Tuning an antibody against a JAB domain protein

A tryptophan closes the chain of our target, a JAB domain-containing protein from Hyphomicrobiales. That last residue sits in a loop, at a site where other tryptophans lie among arginines and a lysine. The binder is an antibody Fv with a heavy chain (HC) and a light chain (LC). All structures and binding outcomes here are computed predictions, and none has been measured.

The target: MWLVLGLRSRGQGRRESGAFLLGKWNGSTGRVKRVVFYDDLDPNAYQHGIITFHGHGLAALWAICRNTGLEVLADCHTHGNQNTGQSVTDQRNPMIPEVGHVALIFPHFAHMAPWTARGVGVHQYLGSFRWCRHDKDGLSDRIRLLLW

The starting antibody: VH: QVQLQQSDAELVKPGASVKISCKASGYTFTDYYMHWAKQKPEQGLEWIGYIDPFDDDTKYNEKFKGKATLTADKSSSTAYMQLNSLTSEDSAVYFCKREGLAHWGQGTTLTVSS VL: DIQMTQSPASLSVSVGETVTITCRASENIYDILAWYQQKQGKSPQLLVYAADKLFDGVPSRFSGSGSGTQYSLKINSLQSEDFGSYYCQHEQDFILTFGGGTRLEIK

Predicted structure:
Amino acid sequence: MWLVLGLRSRGQGRRESGAFLLGKWNGSTGRVKRVVFYDDLDPNAYQHGIITFHGHGLAALWAICRNTGLEVLADCHTHGNQNTGQSVTDQRNPMIPEVGHVALIFPHFAHMAPWTARGVGVHQYLGSFRWCRHDKDGLSDRIRLLLW
Amino acid sequence: QVQLQQSDAELVKPGASVKISCKASGYTFTDYYMHWAKQKPEQGLEWIGYIDPFDDDTKYNEKFKGKATLTADKSSSTAYMQLNSLTSEDSAVYFCKREGLAHWGQGTTLTVSS
Amino acid sequence: DIQMTQSPASLSVSVGETVTITCRASENIYDILAWYQQKQGKSPQLLVYAADKLFDGVPSRFSGSGSGTQYSLKINSLQSEDFGSYYCQHEQDFILTFGGGTRLEIK
Repeated sequence: MWLVLGLRSRGQGRRESGAFLLGKWNGSTGRVKRVVFYDDLDPNAYQHGIITFHGHGLAALWAICRNTGLEVLADCHTHGNQNTGQSVTDQRNPMIPEVGHVALIFPHFAHMAPWTARGVGVHQYLGSFRWCRHDKDGLSDRIRLLLW
Repeated sequence: QVQLQQSDAELVKPGASVKISCKASGYTFTDYYMHWAKQKPEQGLEWIGYIDPFDDDTKYNEKFKGKATLTADKSSSTAYMQLNSLTSEDSAVYFCKREGLAHWGQGTTLTVSS
Repeated sequence: DIQMTQSPASLSVSVGETVTITCRASENIYDILAWYQQKQGKSPQLLVYAADKLFDGVPSRFSGSGSGTQYSLKINSLQSEDFGSYYCQHEQDFILTFGGGTRLEIK
């Protein structure tokens, strides 16, 4: 619920916003424990209409992970329209460049029902800038994110 | 349809302990956090804490650390809150609330009286 | 820690009047705010979520507004069934914060 609302509010109806989803895996199920919005880690994360981090933003993320014992389960960001596929820029710039990492894309600057993941694009990093897409009904059998 | 059924009202003596239950139905119990809240007569709501039935992770409002203990039983889809060392300040209505916005238990009235 | 300050604490009004209840957050809460109605002896019931979205089945005389740190619930043309208590609520990292509540009484 508050993930969708946070993305919506921080996007201001006119720009992309993003967050890291922190939590724990149990098999292929990821239980989200905390959401860390990009602009809380780096106030300039949206400065040029491109979601990028400086090193201090990633260092702050890793400090949170160490202090909480949580892992990064996924990152997410918004698109301004219904298209929840990755752009070439998205594909070339994995936020967490580890095989198995999940990226979520929310449509319409997160102007969607806040209690569902329906319509969210689900992408998993395979390495070497390759990705696979899992967004049947929002989640695949291989990866579950318990967020609502 | 989601339902949260709480245990009956309790009348207890100071110094005792009580365990309040919240039985969940109509959804997958381990998919959602369970919150607890306190409301004294003519006063506001206070968040006590949550339990995540997925992995039994808990978090407490500092005011209730040492007072409240939250547990969950996956096999019966029931969350529990134990209150220890009861005093008259613990007399209140206690609610369970599922993660999300709309789903509250009916409340359990606790009266601590000598 | 985020603090929620709700005002007024109580209000005595007549049927047909318009009422505004406010909730102020100690920092930006990004519209992550809900309003609850609680009738005496009952559990809270959701009225508004996302600061301004009316929950299903709630009469249109209720409306929410605000952004940043300042939020309001408005009740137009108050009905006899609207008397009771009202609470704002914020959530972050599964930690719930309630406003202090507003008791709405018949004048």

Numbering runs sequentially along each chain. Antibody residues carry HC or LC, and unlabelled residues are the target's. Each mutant is built on, and compared with, the best design so far, called the parent sequence.

1. LC Asp93Asn changes a CDR-L3 residue that lies against Trp2 and forms a salt bridge with Arg34. We can flag this mutant as probably tighter than the parent sequence, and it is carried forward. The asparagine keeps both neighbours and trades the salt bridge for a hydrogen bond to the Val35 backbone. An amide can donate a hydrogen bond where a carboxylate cannot, which may be worth more here than the charge.

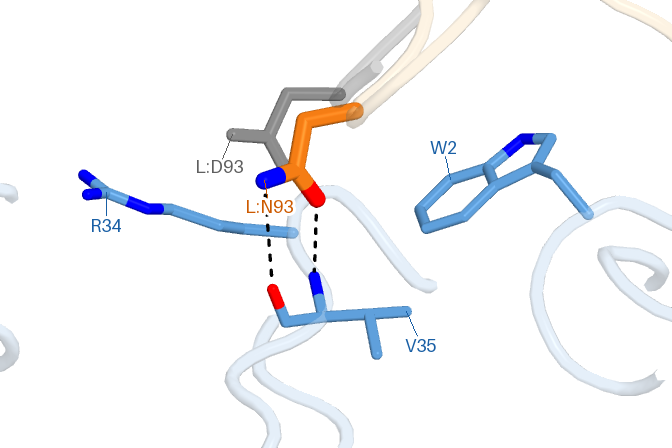
LC Asp93Asn beside Trp2, Arg34 and Val35, with the old side chain gray, the new one orange and target residues blue. In every panel, a dashed line is a polar contact in that particular model; the text follows the consensus of the predictions, so the two can differ.

2. LC Tyr30Gln and LC Ile32Leu arrive together in CDR-L1. The tyrosine rests against Ser9 and Arg10, with its backbone hydrogen-bonded to Ser9, while the isoleucine meets Trp2 and Leu5. It would seem that the pair leaves predicted affinity lower. The glutamine keeps the hydrogen bond and Arg10 but makes less contact with Ser9. The leucine keeps its neighbours, and LC Asn93 slips off Trp2. Either the missing ring or the altered branching could be responsible.

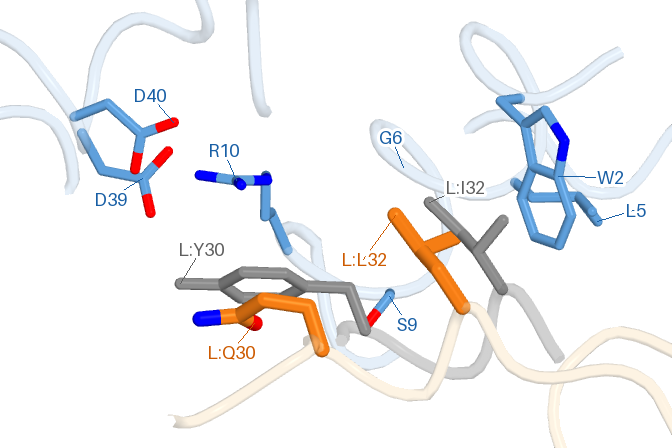
LC Tyr30Gln and LC Ile32Leu, with Trp2, Leu5, Ser9 and Arg10 among the target residues shown.

3. LC Tyr49Lys replaces a framework ring that leans on Pro114 and Trp115. If this substitution is introduced, binding is expected to weaken. The lysine only grazes Met1 and Trp115. A flexible, charged chain is probably a poor substitute for a flat ring against these nonpolar surfaces.

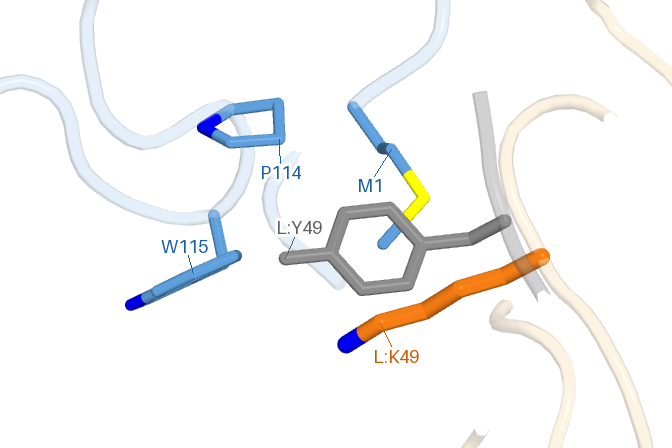
LC Tyr49Lys near Met1, Pro114 and Trp115.

4. HC Tyr32Val shrinks a CDR-H1 residue that touches the terminal Trp148. With this substitution, predicted binding improves, and the mutant becomes the parent sequence. The valine itself only brushes Arg31 and Trp148, but next door HC Tyr33 gains a backbone-to-backbone hydrogen bond with Trp148 and contact with Arg31, while HC Asp31 reaches Leu146. Some contacts elsewhere go, including a hydrogen bond from the HC Thr30 backbone to Arg31. Removing bulk may let the loop settle closer to the target's tail.

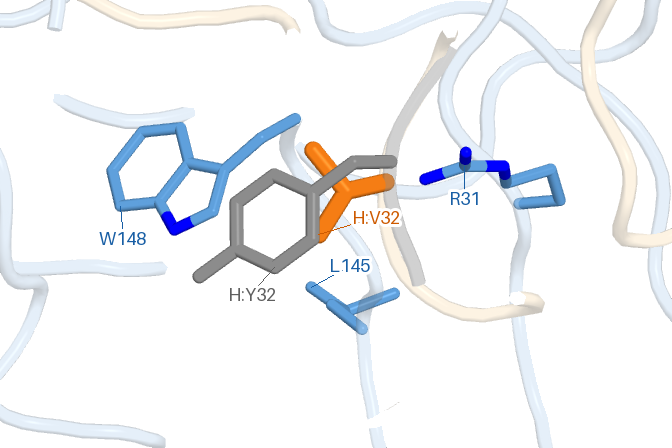
HC Tyr32Val with Arg31, Leu145 and Trp148.

5. HC Glu99Phe and HC Leu101Pro both alter CDR-H3, where the glutamate lies against Trp148 and the leucine against Met1 and Trp115. The flag for this pair reads probably tighter, and both substitutions are kept. The phenylalanine spans Met1, Pro114, Trp115 and Trp148, and the proline stays with Trp115. HC Val32 also closes on Trp148, and LC Phe55 on Trp115. A ring plausibly suits this greasy patch better than a charge, and proline may stiffen the loop, but this mutant cannot divide the credit.

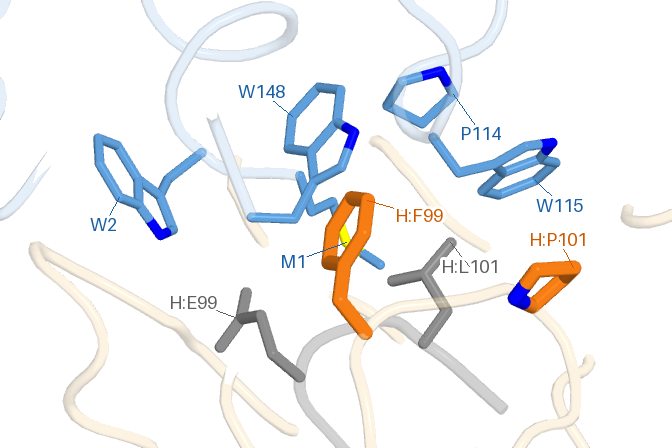
HC Glu99Phe and HC Leu101Pro among Met1, Trp2, Pro114, Trp115 and Trp148.

6. HC Tyr33Gln changes the CDR-H1 residue that lies against Arg31 and Trp148 and hydrogen-bonds to the backbones of Val32 and Trp148. It would seem that this leaves modelled affinity far lower. The glutamine loses those bonds and keeps only a faint touch of Arg31. HC Val32 also leaves Trp148, and HC Phe99 leaves Pro114 and Trp115. The tyrosine appears to brace the surrounding interface as well as making contacts of its own.

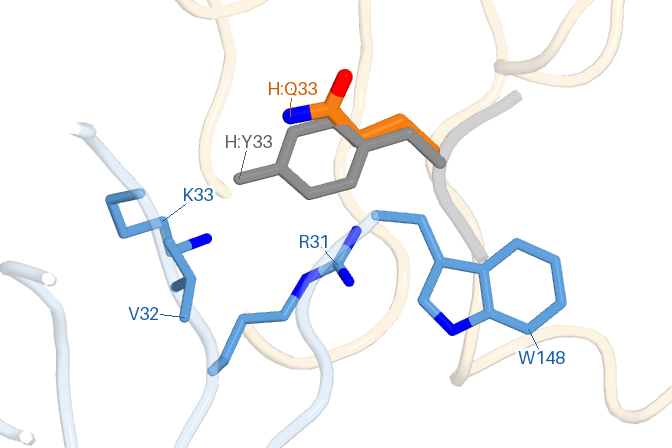
HC Tyr33Gln beside Arg31, Val32, Lys33 and Trp148.

7. LC Asn93Met revisits CDR-L3, where the asparagine touches Arg34 and bonds to the Val35 backbone. If methionine goes in, binding is predicted to weaken. It makes contact with Trp2 and Arg34, but the hydrogen bond is gone. Like the original aspartate, its side chain has no donor, so both comparisons suggest that the bond to Val35 is what favors asparagine.

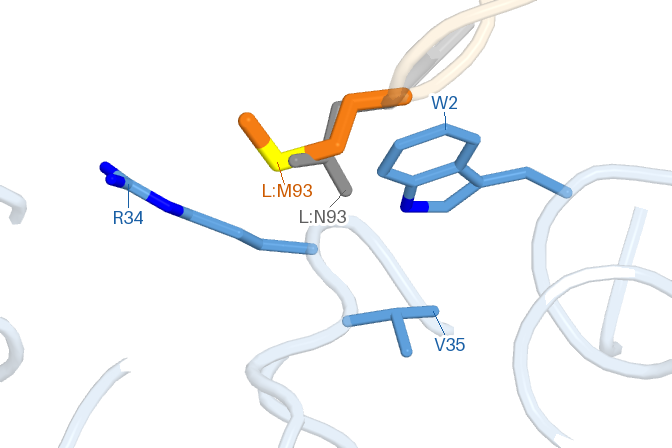
LC Asn93Met with Trp2, Arg34 and Val35.

8. LC Tyr30Phe removes just the hydroxyl from a residue that rests on Arg10 and bonds to Ser9 through its backbone. With phenylalanine, predicted binding holds steady, and the parent sequence stays. Both interactions survive, so the hydroxyl seems to add little.

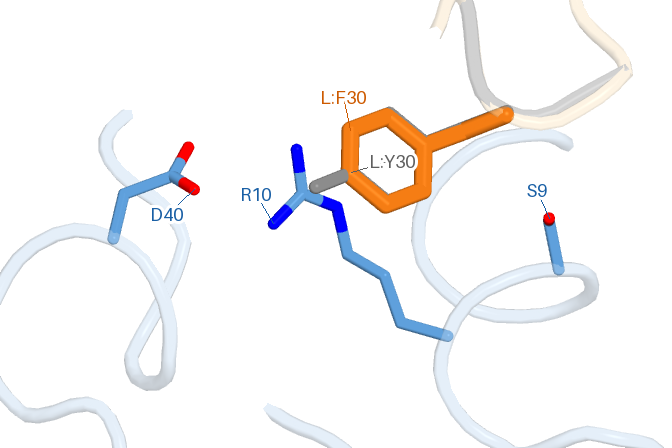
LC Tyr30Phe near Ser9, Arg10 and Asp40.

9. HC Thr30Glu comes with HC Asp52Phe. The CDR-H1 threonine only skims Arg31 and Leu146, while the CDR-H2 aspartate forms salt bridges with Arg31 and Lys33. We can flag this mutant as probably looser than the parent sequence. The glutamate finds no lasting partner, and the phenylalanine lies against Arg31 and Leu146 without the salt bridges. HC Asp55 picks up a bridge to Arg31, but HC Asp31 loses its backbone bond to that arginine. The charge removed from CDR-H2 is the likelier cause, though the two substitutions are not separated.

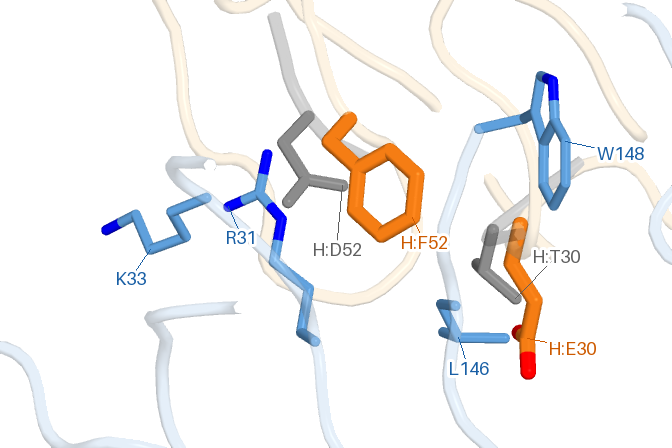
HC Asp52Phe and HC Thr30Glu with Arg31, Lys33, Leu146 and Trp148.

10. HC Asp52Asn changes that same aspartate alone, putting an amide where the carboxylate pairs with Arg31 and Lys33. It would seem that this leaves computed affinity far lower. The asparagine still touches Arg31, but the salt bridges vanish. Since the shape hardly changes, the negative charge is very likely what matters. The same swap helped the prediction at LC position 93, where the amide found a backbone partner, and here it finds none.

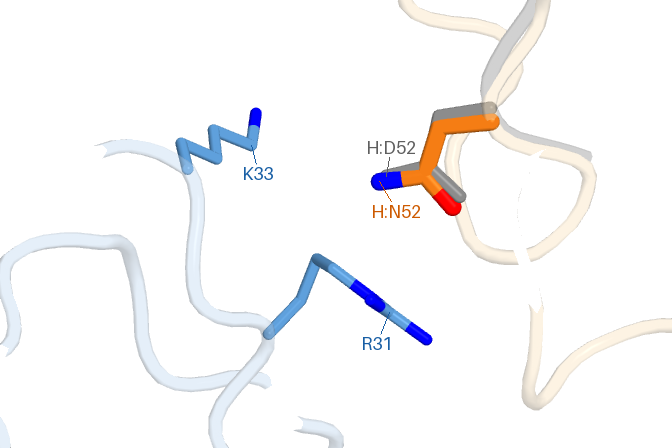
HC Asp52Asn facing Arg31 and Lys33.

11. HC Asp31Gln alters a CDR-H1 residue that forms a salt bridge with Arg144, touches Leu146 and bonds to Arg31 through its backbone. If it is introduced, binding is expected to stay about the same, and the aspartate is retained. The glutamine gives up the salt bridge and keeps the rest. This ion pair may contribute little, as often happens when water competes for the charges.

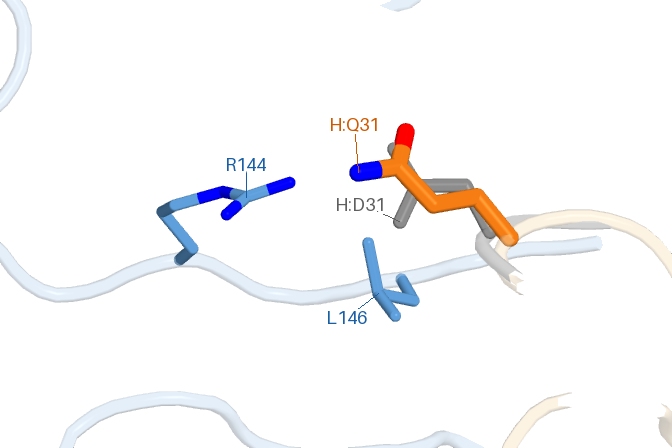
HC Asp31Gln beside Arg144 and Leu146.

12. HC Asp52Gln is paired with LC Phe55Met. The aspartate bridges Arg31 and Lys33, and the CDR-L2 phenylalanine lies against Trp115. With these substitutions, predicted binding weakens. The methionine keeps Trp115, while the glutamine makes only glancing contact with Lys33 and Leu146. The lost charge fits the result, although the methionine may contribute. As in mutant 9, HC Asp55 takes up a salt bridge with Arg31, which might explain why both suffer less than the asparagine mutant.

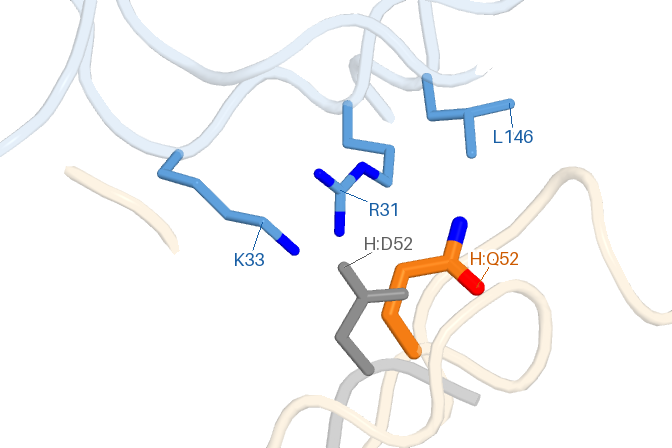
HC Asp52Gln with Arg31, Lys33 and Leu146.

13. LC Asp31Glu lengthens a CDR-L1 side chain that just reaches Leu5 and Ser9. The flag here reads probably indistinguishable from the parent sequence, which stays in place. The glutamate gains a hydrogen bond to Ser9, but that may only repay the cost of ordering a longer side chain and displacing water.

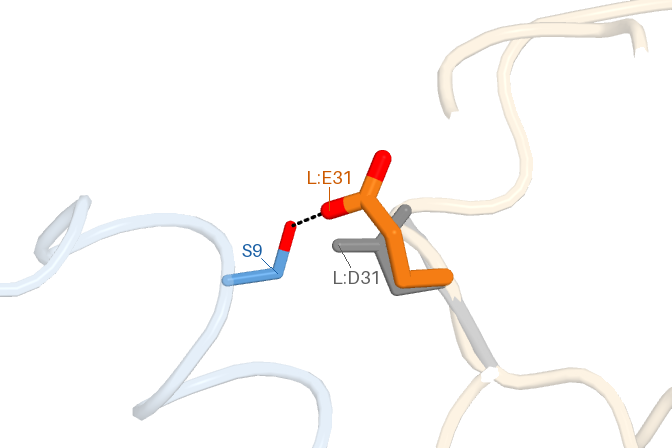
LC Asp31Glu next to Ser9.

14. HC Phe99Met replaces the CDR-H3 ring that spans Met1, Pro114, Trp115 and Trp148. It would seem that this leaves predicted affinity lower. The methionine keeps Trp148 and finds Trp2, but loses the others. Being hydrophobic is apparently not enough, and the breadth of the ring probably helps it cover the patch.

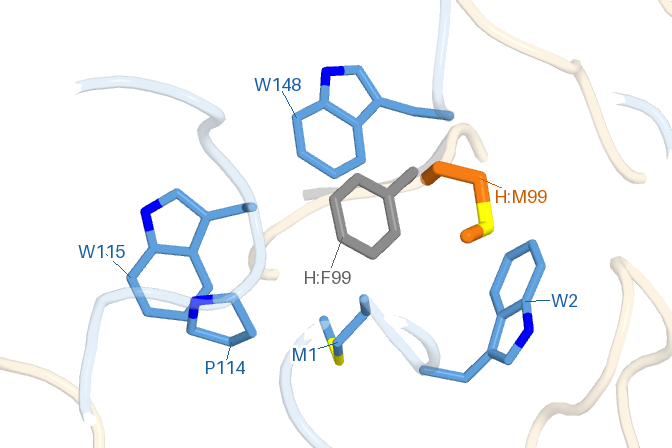
HC Phe99Met among Met1, Trp2, Pro114, Trp115 and Trp148.

15. LC Tyr30His puts a smaller, more polar ring where tyrosine meets Arg10 and bonds to Ser9 through its backbone. If this substitution is made, modelled binding stays about the same, so it is not adopted. The histidine keeps both interactions and adds a hydrogen bond to Arg10, and new contacts with Met1 and Trp2 appear elsewhere. The contacts do not explain why these additions bring no gain.

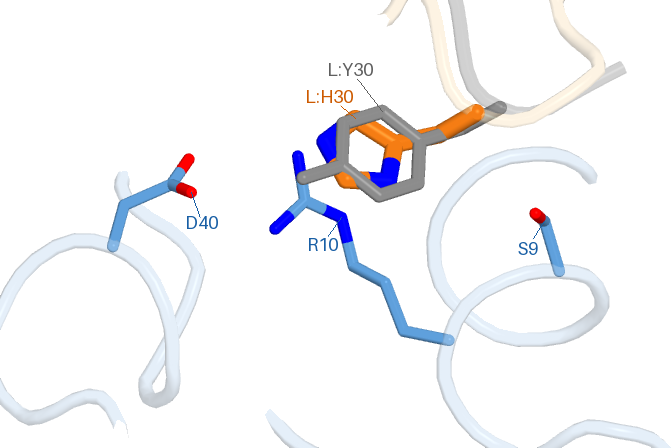
LC Tyr30His near Ser9, Arg10 and Asp40.

The best design overall is mutant 5, which carries LC Asp93Asn, HC Tyr32Val, HC Glu99Phe and HC Leu101Pro. It is predicted to bind far better than the starting antibody, and its interface is modelled with confidence.

The final antibody: VH: QVQLQQSDAELVKPGASVKISCKASGYTFTDVYMHWAKQKPEQGLEWIGYIDPFDDDTKYNEKFKGKATLTADKSSSTAYMQLNSLTSEDSAVYFCKRFGPAHWGQGTTLTVSS VL: DIQMTQSPASLSVSVGETVTITCRASENIYDILAWYQQKQGKSPQLLVYAADKLFDGVPSRFSGSGSGTQYSLKINSLQSEDFGSYYCQHEQNFILTFGGGTRLEIK

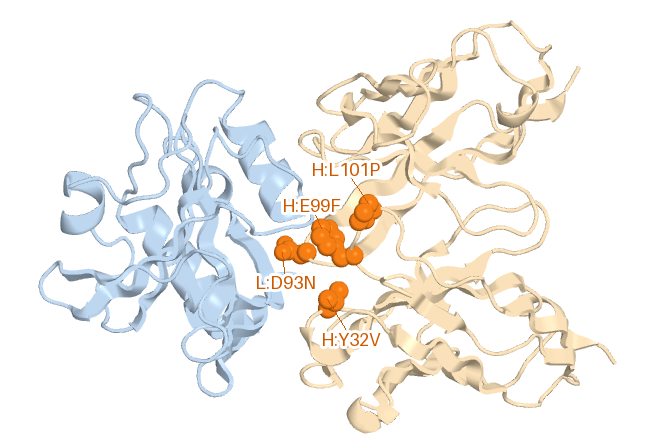
The whole final complex, with the target pale blue, the binder pale orange and side chains that differ from the start as orange spheres.

So what does this target want? At Arg31 and Lys33, the predictions favor a negative charge at HC position 52, flanked by HC Asp55 and HC Asp57. Around Trp148, they favor tyrosine at HC position 33, with its ring and hydrogen bonds, and a small neighbour such as valine at HC position 32. The nonpolar patch around Pro114 and Trp115 is best served by aromatic rings at HC position 99 and LC position 49, with HC Pro101 alongside. At LC position 93, they favor an amide that can reach the Val35 backbone.

There is more freedom at position 31 of either chain, and at LC position 30, where tyrosine, phenylalanine and histidine fare alike. The predictions argue against neutralizing HC Asp52, swapping those central rings for flexible chains, or giving up the bond to Val35 for extra nonpolar contact.